# Editing a minibinder against an ankyrin repeat protein

The target was an ankyrin repeat domain-containing protein from Enterobacterales.

Target sequence: MDEFSLDTLKSYIEKNQTSLFYDYLIKHQLDTNINILSWCLLSIFSKSENENHQYYNLFCLVVGLFKDVNTPINGRLPLEIAYSINNIKFYIHLLLNGADPQKKNSKYKSTYEIIIKDENEKFLSYIMRYEQSLINEIQKRKSTH

Starting binder: NDKEKLADKLLDEAKKLLAKMFELFAEILELREEKEKNTDKAKEIKKEIKEKRKILRKAAFKFKDVYDELKEVLQ

This is the structural model for those sequences.
């Protein structure tokens, strides 16, 4: 049986081979290994700058393997990284999977604070719309008792 | 019951905070547009934007606190 190779995992990511990537993680029991999953997520982020959505399905798969999408990667939150690479689709997916825009990074700054300071209307409006949807859902549930 | 009354109060406060945040957001966008059209007053407009950003940040922190408490009450 083949030994684990980071180069092989990297190749599956680069070639966007979602099924082979997943099978490889399961084979080597790495689907719960936070260090490997974090490395995978960073690799996908690095290929997804400026609305490059090519790796979206692979991104969603890896995010789905995290127990907590607010797990810092080298002191930065996944939501913060999605913002920094200017990828709204990744950003929205993280929000829908429980990313907290108010969670503080290692420098005690939240993604929300960073976006406000940068005056980025596009990303700020999506975070505020997401917060409104949370409130609307609570209101809807209370009305249907 | 007391939990239901507290949840209603927190929900109302959260809605008011969000409304204020959207209002501040719209004001900041208008000021940024005005700043581009009025270069003579750009420094003054920039200072006003900076002040509104501080208020927005405070409202956002308070919204998080209120929302977290609301979730706790409703669980």
């Amino acid at each position: 049986m083949d030994e684990f190779s980071l180069d092989t995992l990297k190749s599956y990511i680069e070639k966007n081979q979602t099924s082979l990537f997943y099978d490889y993680l399961i084979k080597h029991q790495l689907d719960t290994n936070i260090n490997i999953l974090s490395w995978c997520l960073l690799s996908i982020f690095s290929k997804s700058e400026n609305e490059n959505h090519q790796y979206y399905n692979l991104f969603c798969l890896v995010v789905g393997l995290f127990k907590d999408v607010n797990t810092p990667i080298n002191g930065r939150l996944p939501l913060e990284i999605a913002y920094s690479i200017n990828n709204i689709k990744f950003y929205i997916h993280l929000l829908l999977n429980g990313a907290d825009p108010q969670k503080k990074n290692s420098k005690y700054k939240s993604t929300y604070e960073i976006i406000i300071k940068d005056e980025n209307e596009k990303f700020l409006s999506y975070i505020m719309r997401y917060e409104q949807s949370l409130i609307n859902e609570i209101q809807k549930r209370k009305s249907t008792h | 019951n007391d939990k239901e009354k507290l949840a209603d109060k927190l929900l109302d406060e959260a809605k008011k905070l969000l409304a204020k945040m959207f209002e501040l957001f719209a004001e900041i966008l208008e000021l940024r547009e005005e700043k581009e059209k009025n270069t003579d007053k750009a420094k003054e407009i920039k200072k006003e934007i900076k002040e509104k950003r501080k208020i927005l940040r405070k409202a956002a922190f308070k919204f998080k606190d209120v929302y977290d408490e609301l979730k706790e009450v409703l669980q």

Every structure and outcome described here was computed, and none was measured.

## The binder's second helix

The first variant changed R to K at position 57 and D to E at position 68. Binder R57 had rested against target E113, while D68 had no steady partner. (Throughout, residues numbered 100 or above are the target's, and the rest are the binder's.) Swapping these in left a stronger predicted binder, which became the incumbent, the design to build on. K57 lay against I116 and E68 remained unpaired, so lysine's hydrocarbon stem may have helped by covering a nonpolar side chain.

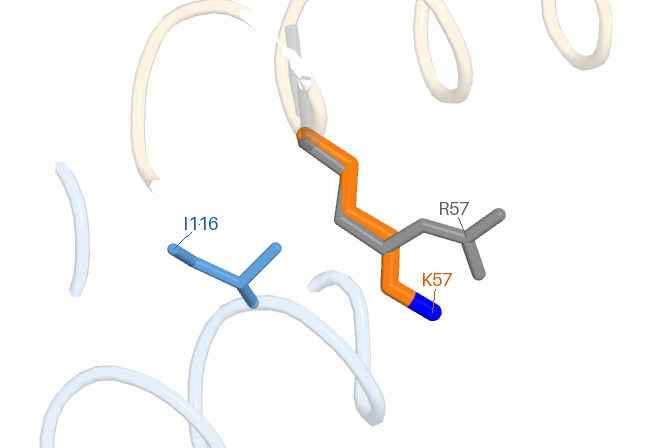
R to K at position 57 near target I116, with the old side chain gray, the new orange and the target blue. The close-ups each come from a single predicted structure, whose polar contacts are dashed; a bond that most other predictions lack is treated as absent in the text.

Next came K to L at position 64 and Y to S at position 67. K64 had touched Q102, and Y67 had covered L134, I135 and I138. This variant was predicted to bind better, and both edits were kept. L64 reached Q102, Y112 and E113, while S67 hydrogen-bonded to Q102. Either leucine's fit beside an aromatic ring or the new polar bond could explain the gain.

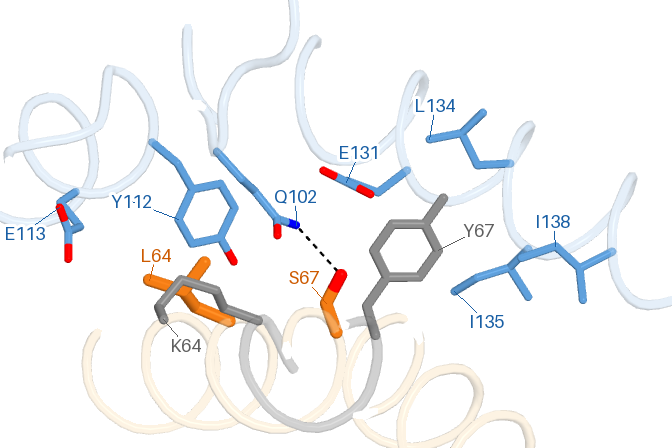
K to L at position 64 and Y to S at position 67, with target Q102, Y112 and I135.

## Along the first helix

M to Q at position 21 came with F to Y at position 25. Both old residues had touched M128, and F25 also met E121, L124 and S125. Predicted affinity was lower than the incumbent's. Q21 added a hydrogen bond to Y112, and Y25 lost L124. Placing polar groups in this greasy patch probably cost more than the bond repaid.

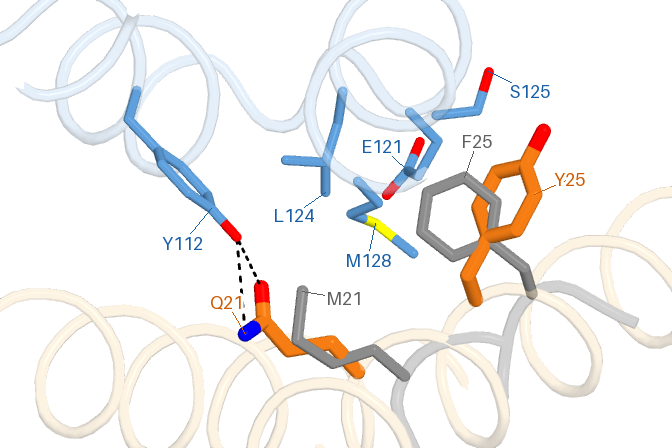
M to Q at position 21 and F to Y at position 25, with target Y112, L124 and M128.

A to Y at position 7 and I to G at position 28 replaced residues that only grazed K142 and E121, respectively. The swap left about as good a predicted binder, so the incumbent stayed. Y7 brushed I138 and G28 had no lasting contact, suggesting that both positions were peripheral.

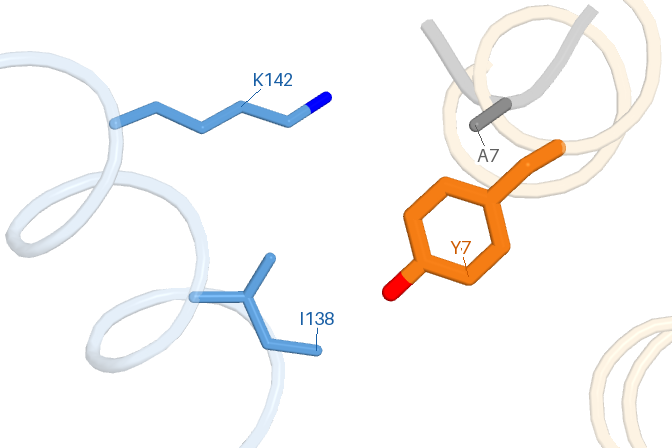
A to Y at position 7, with target I138 and K142.

A to Y at position 14 and I to Y at position 28 enlarged residues that had skimmed I135 and E121. Modelled binding was about the same, and neither edit was kept. Y14 hydrogen-bonded to E131 and Y28 to E121, but R53 lost its salt bridge to E121, perhaps cancelling the benefit.

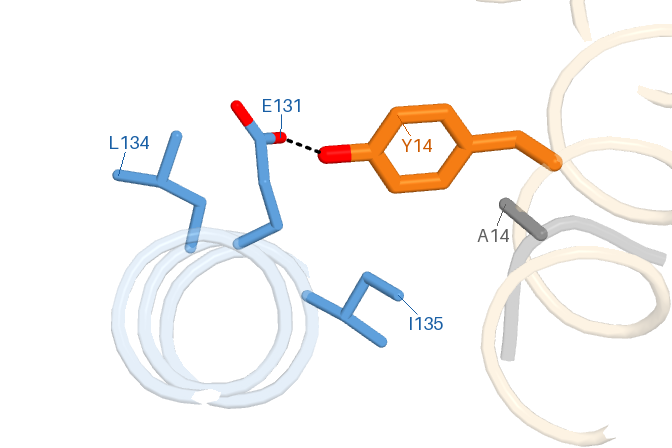
A to Y at position 14, with target E131, L134 and I135.

L to W at position 18 accompanied K to H at position 71. L18 had nestled among M128, E131 and Q132, while K71 had a salt bridge to D100 and a hydrogen bond to Q102. Predicted affinity fell far below the incumbent's. The binder could not be placed reliably, so no new contacts could explain the drop. Crowding by tryptophan and loss of lysine's charge were both plausible.

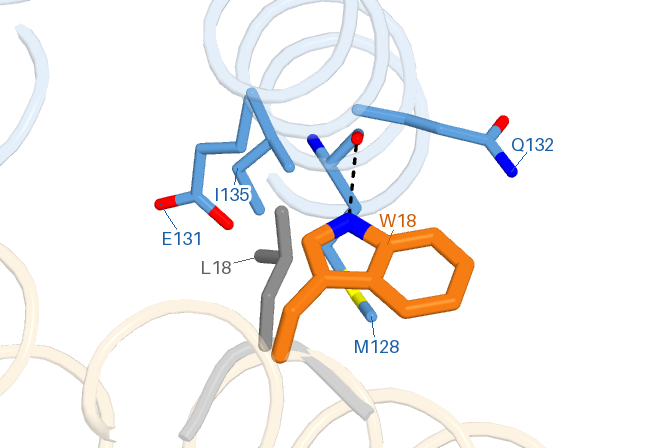
L to W at position 18, with target M128, E131 and Q132.

## Charged edges and the central patch

D to E at position 8 was paired with R to H at position 53. D8 had formed a salt bridge with K142, and R53 with both E119 and E121. These edits left predicted binding much the same and were set aside. E8 kept its bridge, and H53 hydrogen-bonded to E121, which may have partly replaced arginine's contribution.

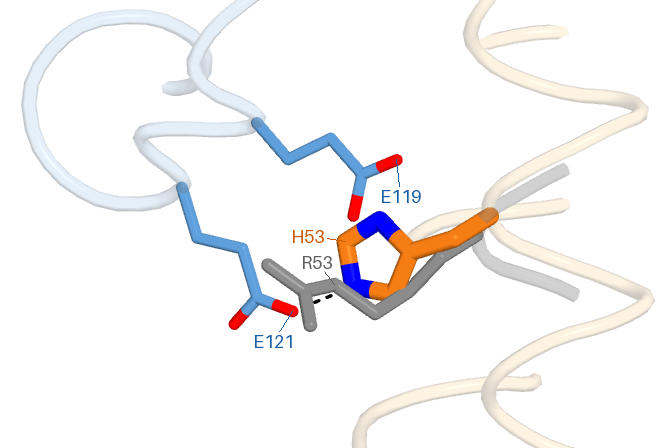
R to H at position 53, with target E119 and E121.

M to K at position 21 came with E to D at position 68. M21 had leaned on M128, while E68 just reached Q102 and K104. This variant was predicted to bind far worse. K21 gained a hydrogen bond to Y112 and a salt bridge to E131, and D68 grazed only Q102. Stripping water from a charged lysine may have outweighed those bonds, echoing the glutamine variant, though neither tested position 21 alone.

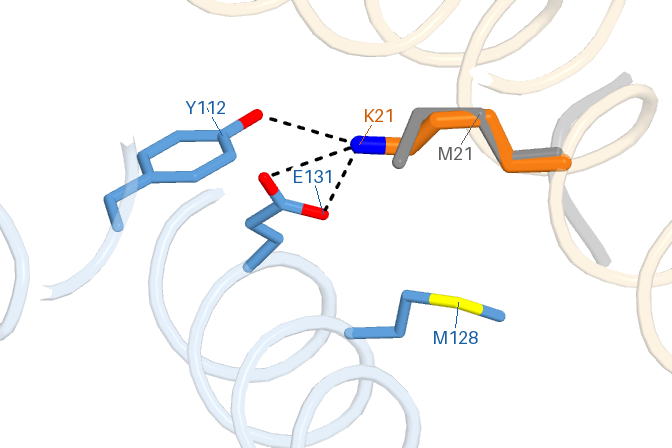
M to K at position 21, with target Y112, M128 and E131.

D to F at position 8 and R to K at position 32 altered the salt-bridge partners of K142 and E121. Computed affinity was similar, and the incumbent stood. F8 lay against K142, and K32 preserved the bridge to E121. Apparently position 8 did not need a charge, and either positive residue served at 32.

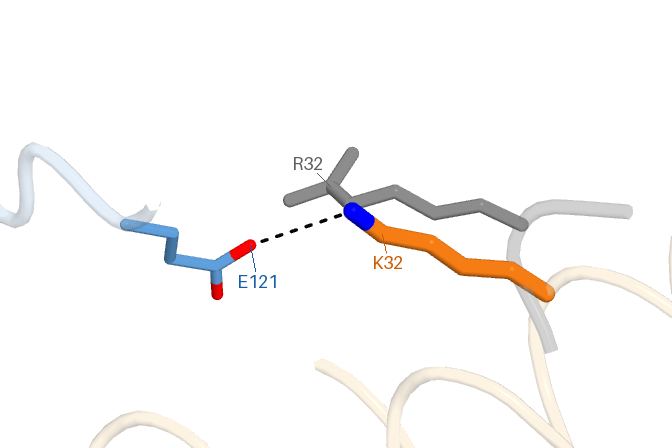
R to K at position 32, with target E121.

## The surfaces around target I135 and Y112

L to T at position 11 accompanied A to Q at position 60. L11 had spanned I135, I138 and Q139, while A60 touched I116 and made a backbone hydrogen bond to Y112. The swap left a weaker predicted binder. T11 retained only Q139, and Q60 reached L124 but lost the backbone bond. Uncovering two isoleucines, or crowding position 60, could have been responsible.

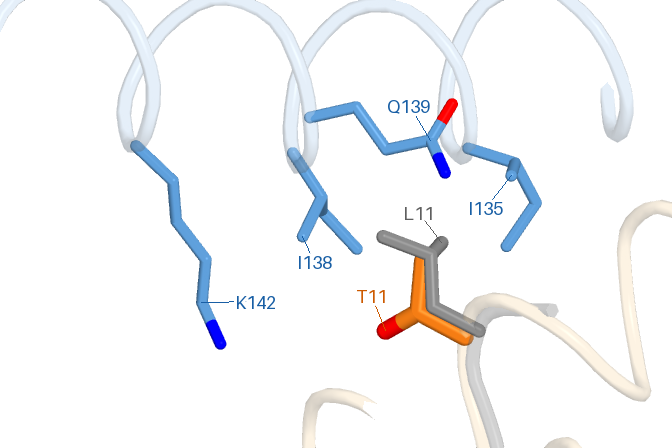
L to T at position 11, with target I135, I138 and Q139.

R to N at position 53 came with L to W at position 64. R53 had bridged E119 and E121, and L64 had touched Q102, Y112 and E113. This variant bound worse in the prediction. W64 found no additional partners, while N53 scarcely reached either glutamate. Asparagine may have been too short to substitute as histidine had, although tryptophan's bulk could also have hurt.

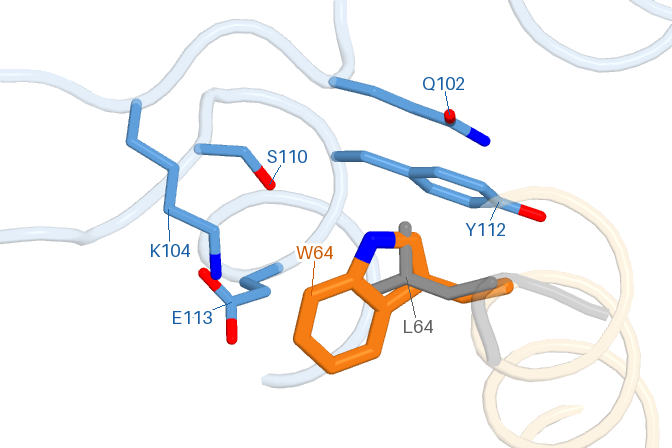
L to W at position 64, with target Q102, Y112 and E113.

L to F at position 11 was combined with F to Y at position 25. L11 had covered I135, I138 and Q139, and F25 had met E121, L124, S125 and M128. Predicted affinity was higher, making this the incumbent. F11 kept leucine's partners, perhaps covering them more fully, while Y25 retained only E121 and S125. Neither edit could take sole credit, but Y25's presence here pointed toward Q21 as the earlier liability.

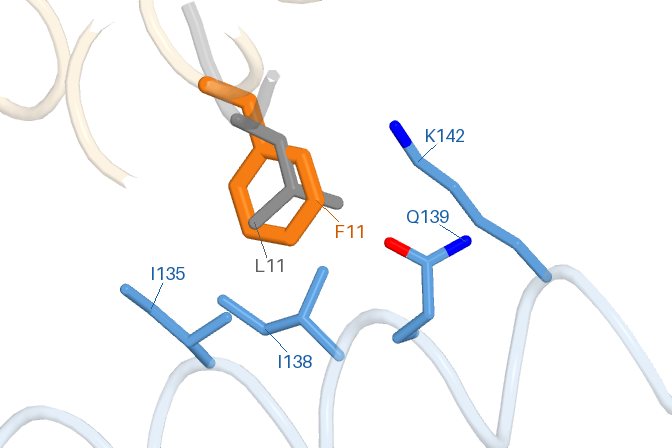
L to F at position 11, with target I135, I138 and Q139.

R to Y at position 32 accompanied L to H at position 64. R32 had paired with E121, and L64 had contacted Q102, Y112 and E113. These edits weakened predicted binding. Y32 offered a hydrogen bond in place of the salt bridge, H64 touched only Y112, and R53 and S67 lost their bonds to E119 and Q102. Both patches seemed to have loosened.

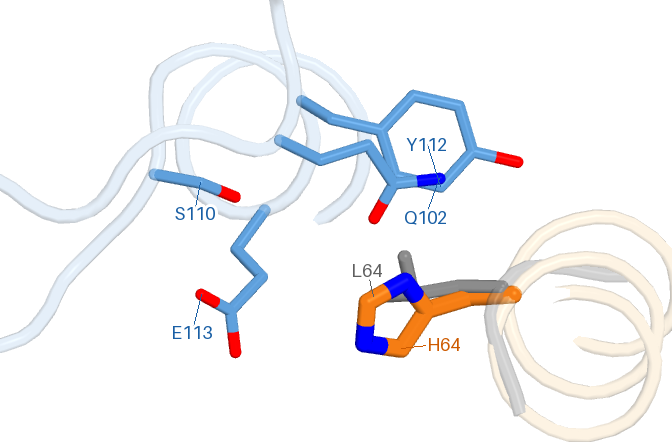
L to H at position 64, with target Q102, Y112 and E113.

F to V at position 11 came with L to W at position 56. F11 had lain across I135, I138 and Q139, and L56 against L124. This variant was expected to bind worse. Although W56 added I116 and M128, V11 lost both isoleucines, just as threonine had. That suggested position 11 needed reach as well as nonpolar character.

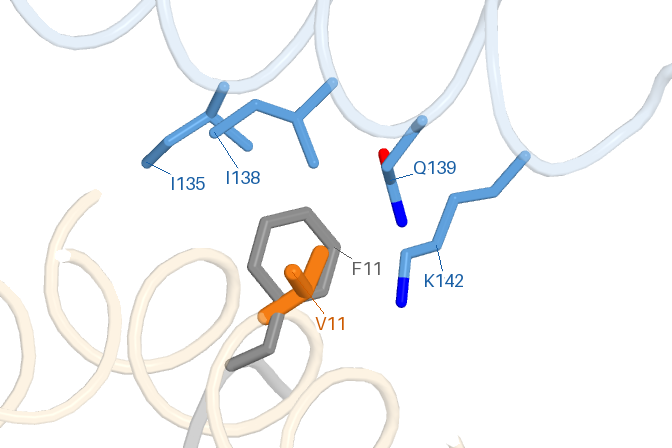
F to V at position 11, with target I135, I138 and Q139.

A to Y at position 60 and F to Y at position 61 changed two neighbours of I116, with A60 also contacting Y112. Predicted affinity was far lower than the incumbent's. Y60 reached L124 but lost the backbone bond to Y112, L56 came off L124, and Y61 merely brushed E113. A ring in alanine's small space probably disturbed the surrounding fit.

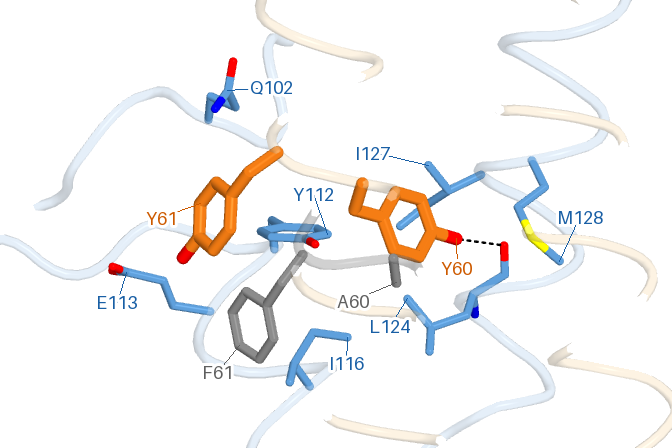
A to Y at position 60 and F to Y at position 61, with target Y112, I116 and L124.

R to Q at position 32 was paired with L to F at position 64. R32 had bridged to E121, and L64 had sat against Q102, Y112 and E113. The swap left a weaker predicted binder. Q32 hardly reached E121. F64 met Y112 and I116 and made a backbone hydrogen bond to Q102, but A60 and R53 lost their bonds to Y112 and E119. Lost charge, added bulk or both may have been responsible.

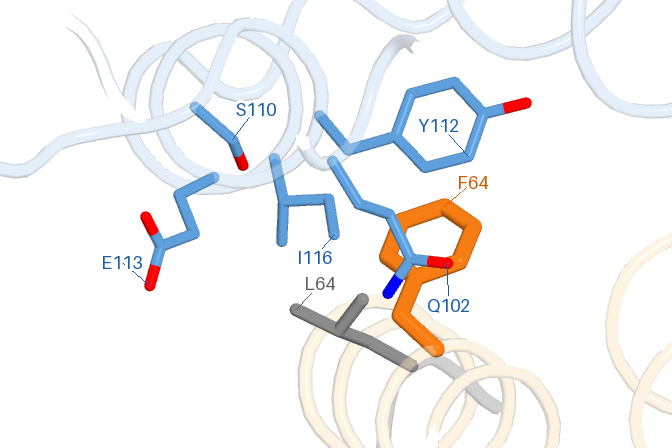
L to F at position 64, with target Q102, Y112 and I116.

## The whole interface

The best design carried F11, Y25, K57, L64, S67 and E68. It was predicted to bind far better than the starting binder, with a confidently modelled interface.

Final binder: NDKEKLADKLFDEAKKLLAKMFELYAEILELREEKEKNTDKAKEIKKEIKEKRKILKKAAFKFLDVSEELKEVLQ

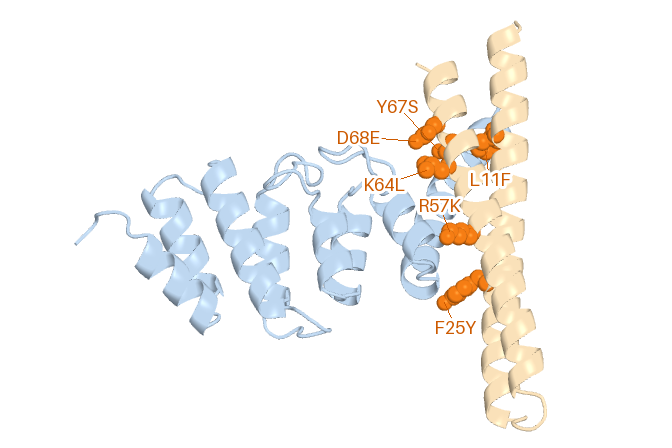
The final complex, with the target pale blue, the binder pale orange and the changed side chains as orange spheres.

The predictions favored a large nonpolar side chain at binder position 11, over target I135 and I138, with L18 and M21 retained against M128. Around Y112 and Q102, they favored a small residue at 60, leucine at 64 and serine at 67. Near E119 and E121, they favored positive charge at 32, lysine at 57 and a hydrogen-bond donor with enough reach at 53. Positions 7, 8, 14 and 28 appeared tolerant.

Because edits came in pairs, these preferences remained inferences. The choices to avoid appeared to be short side chains at 11, polar ones at 21, bulky ones at 18 or 60, and rings at 64, even when they brought new contacts.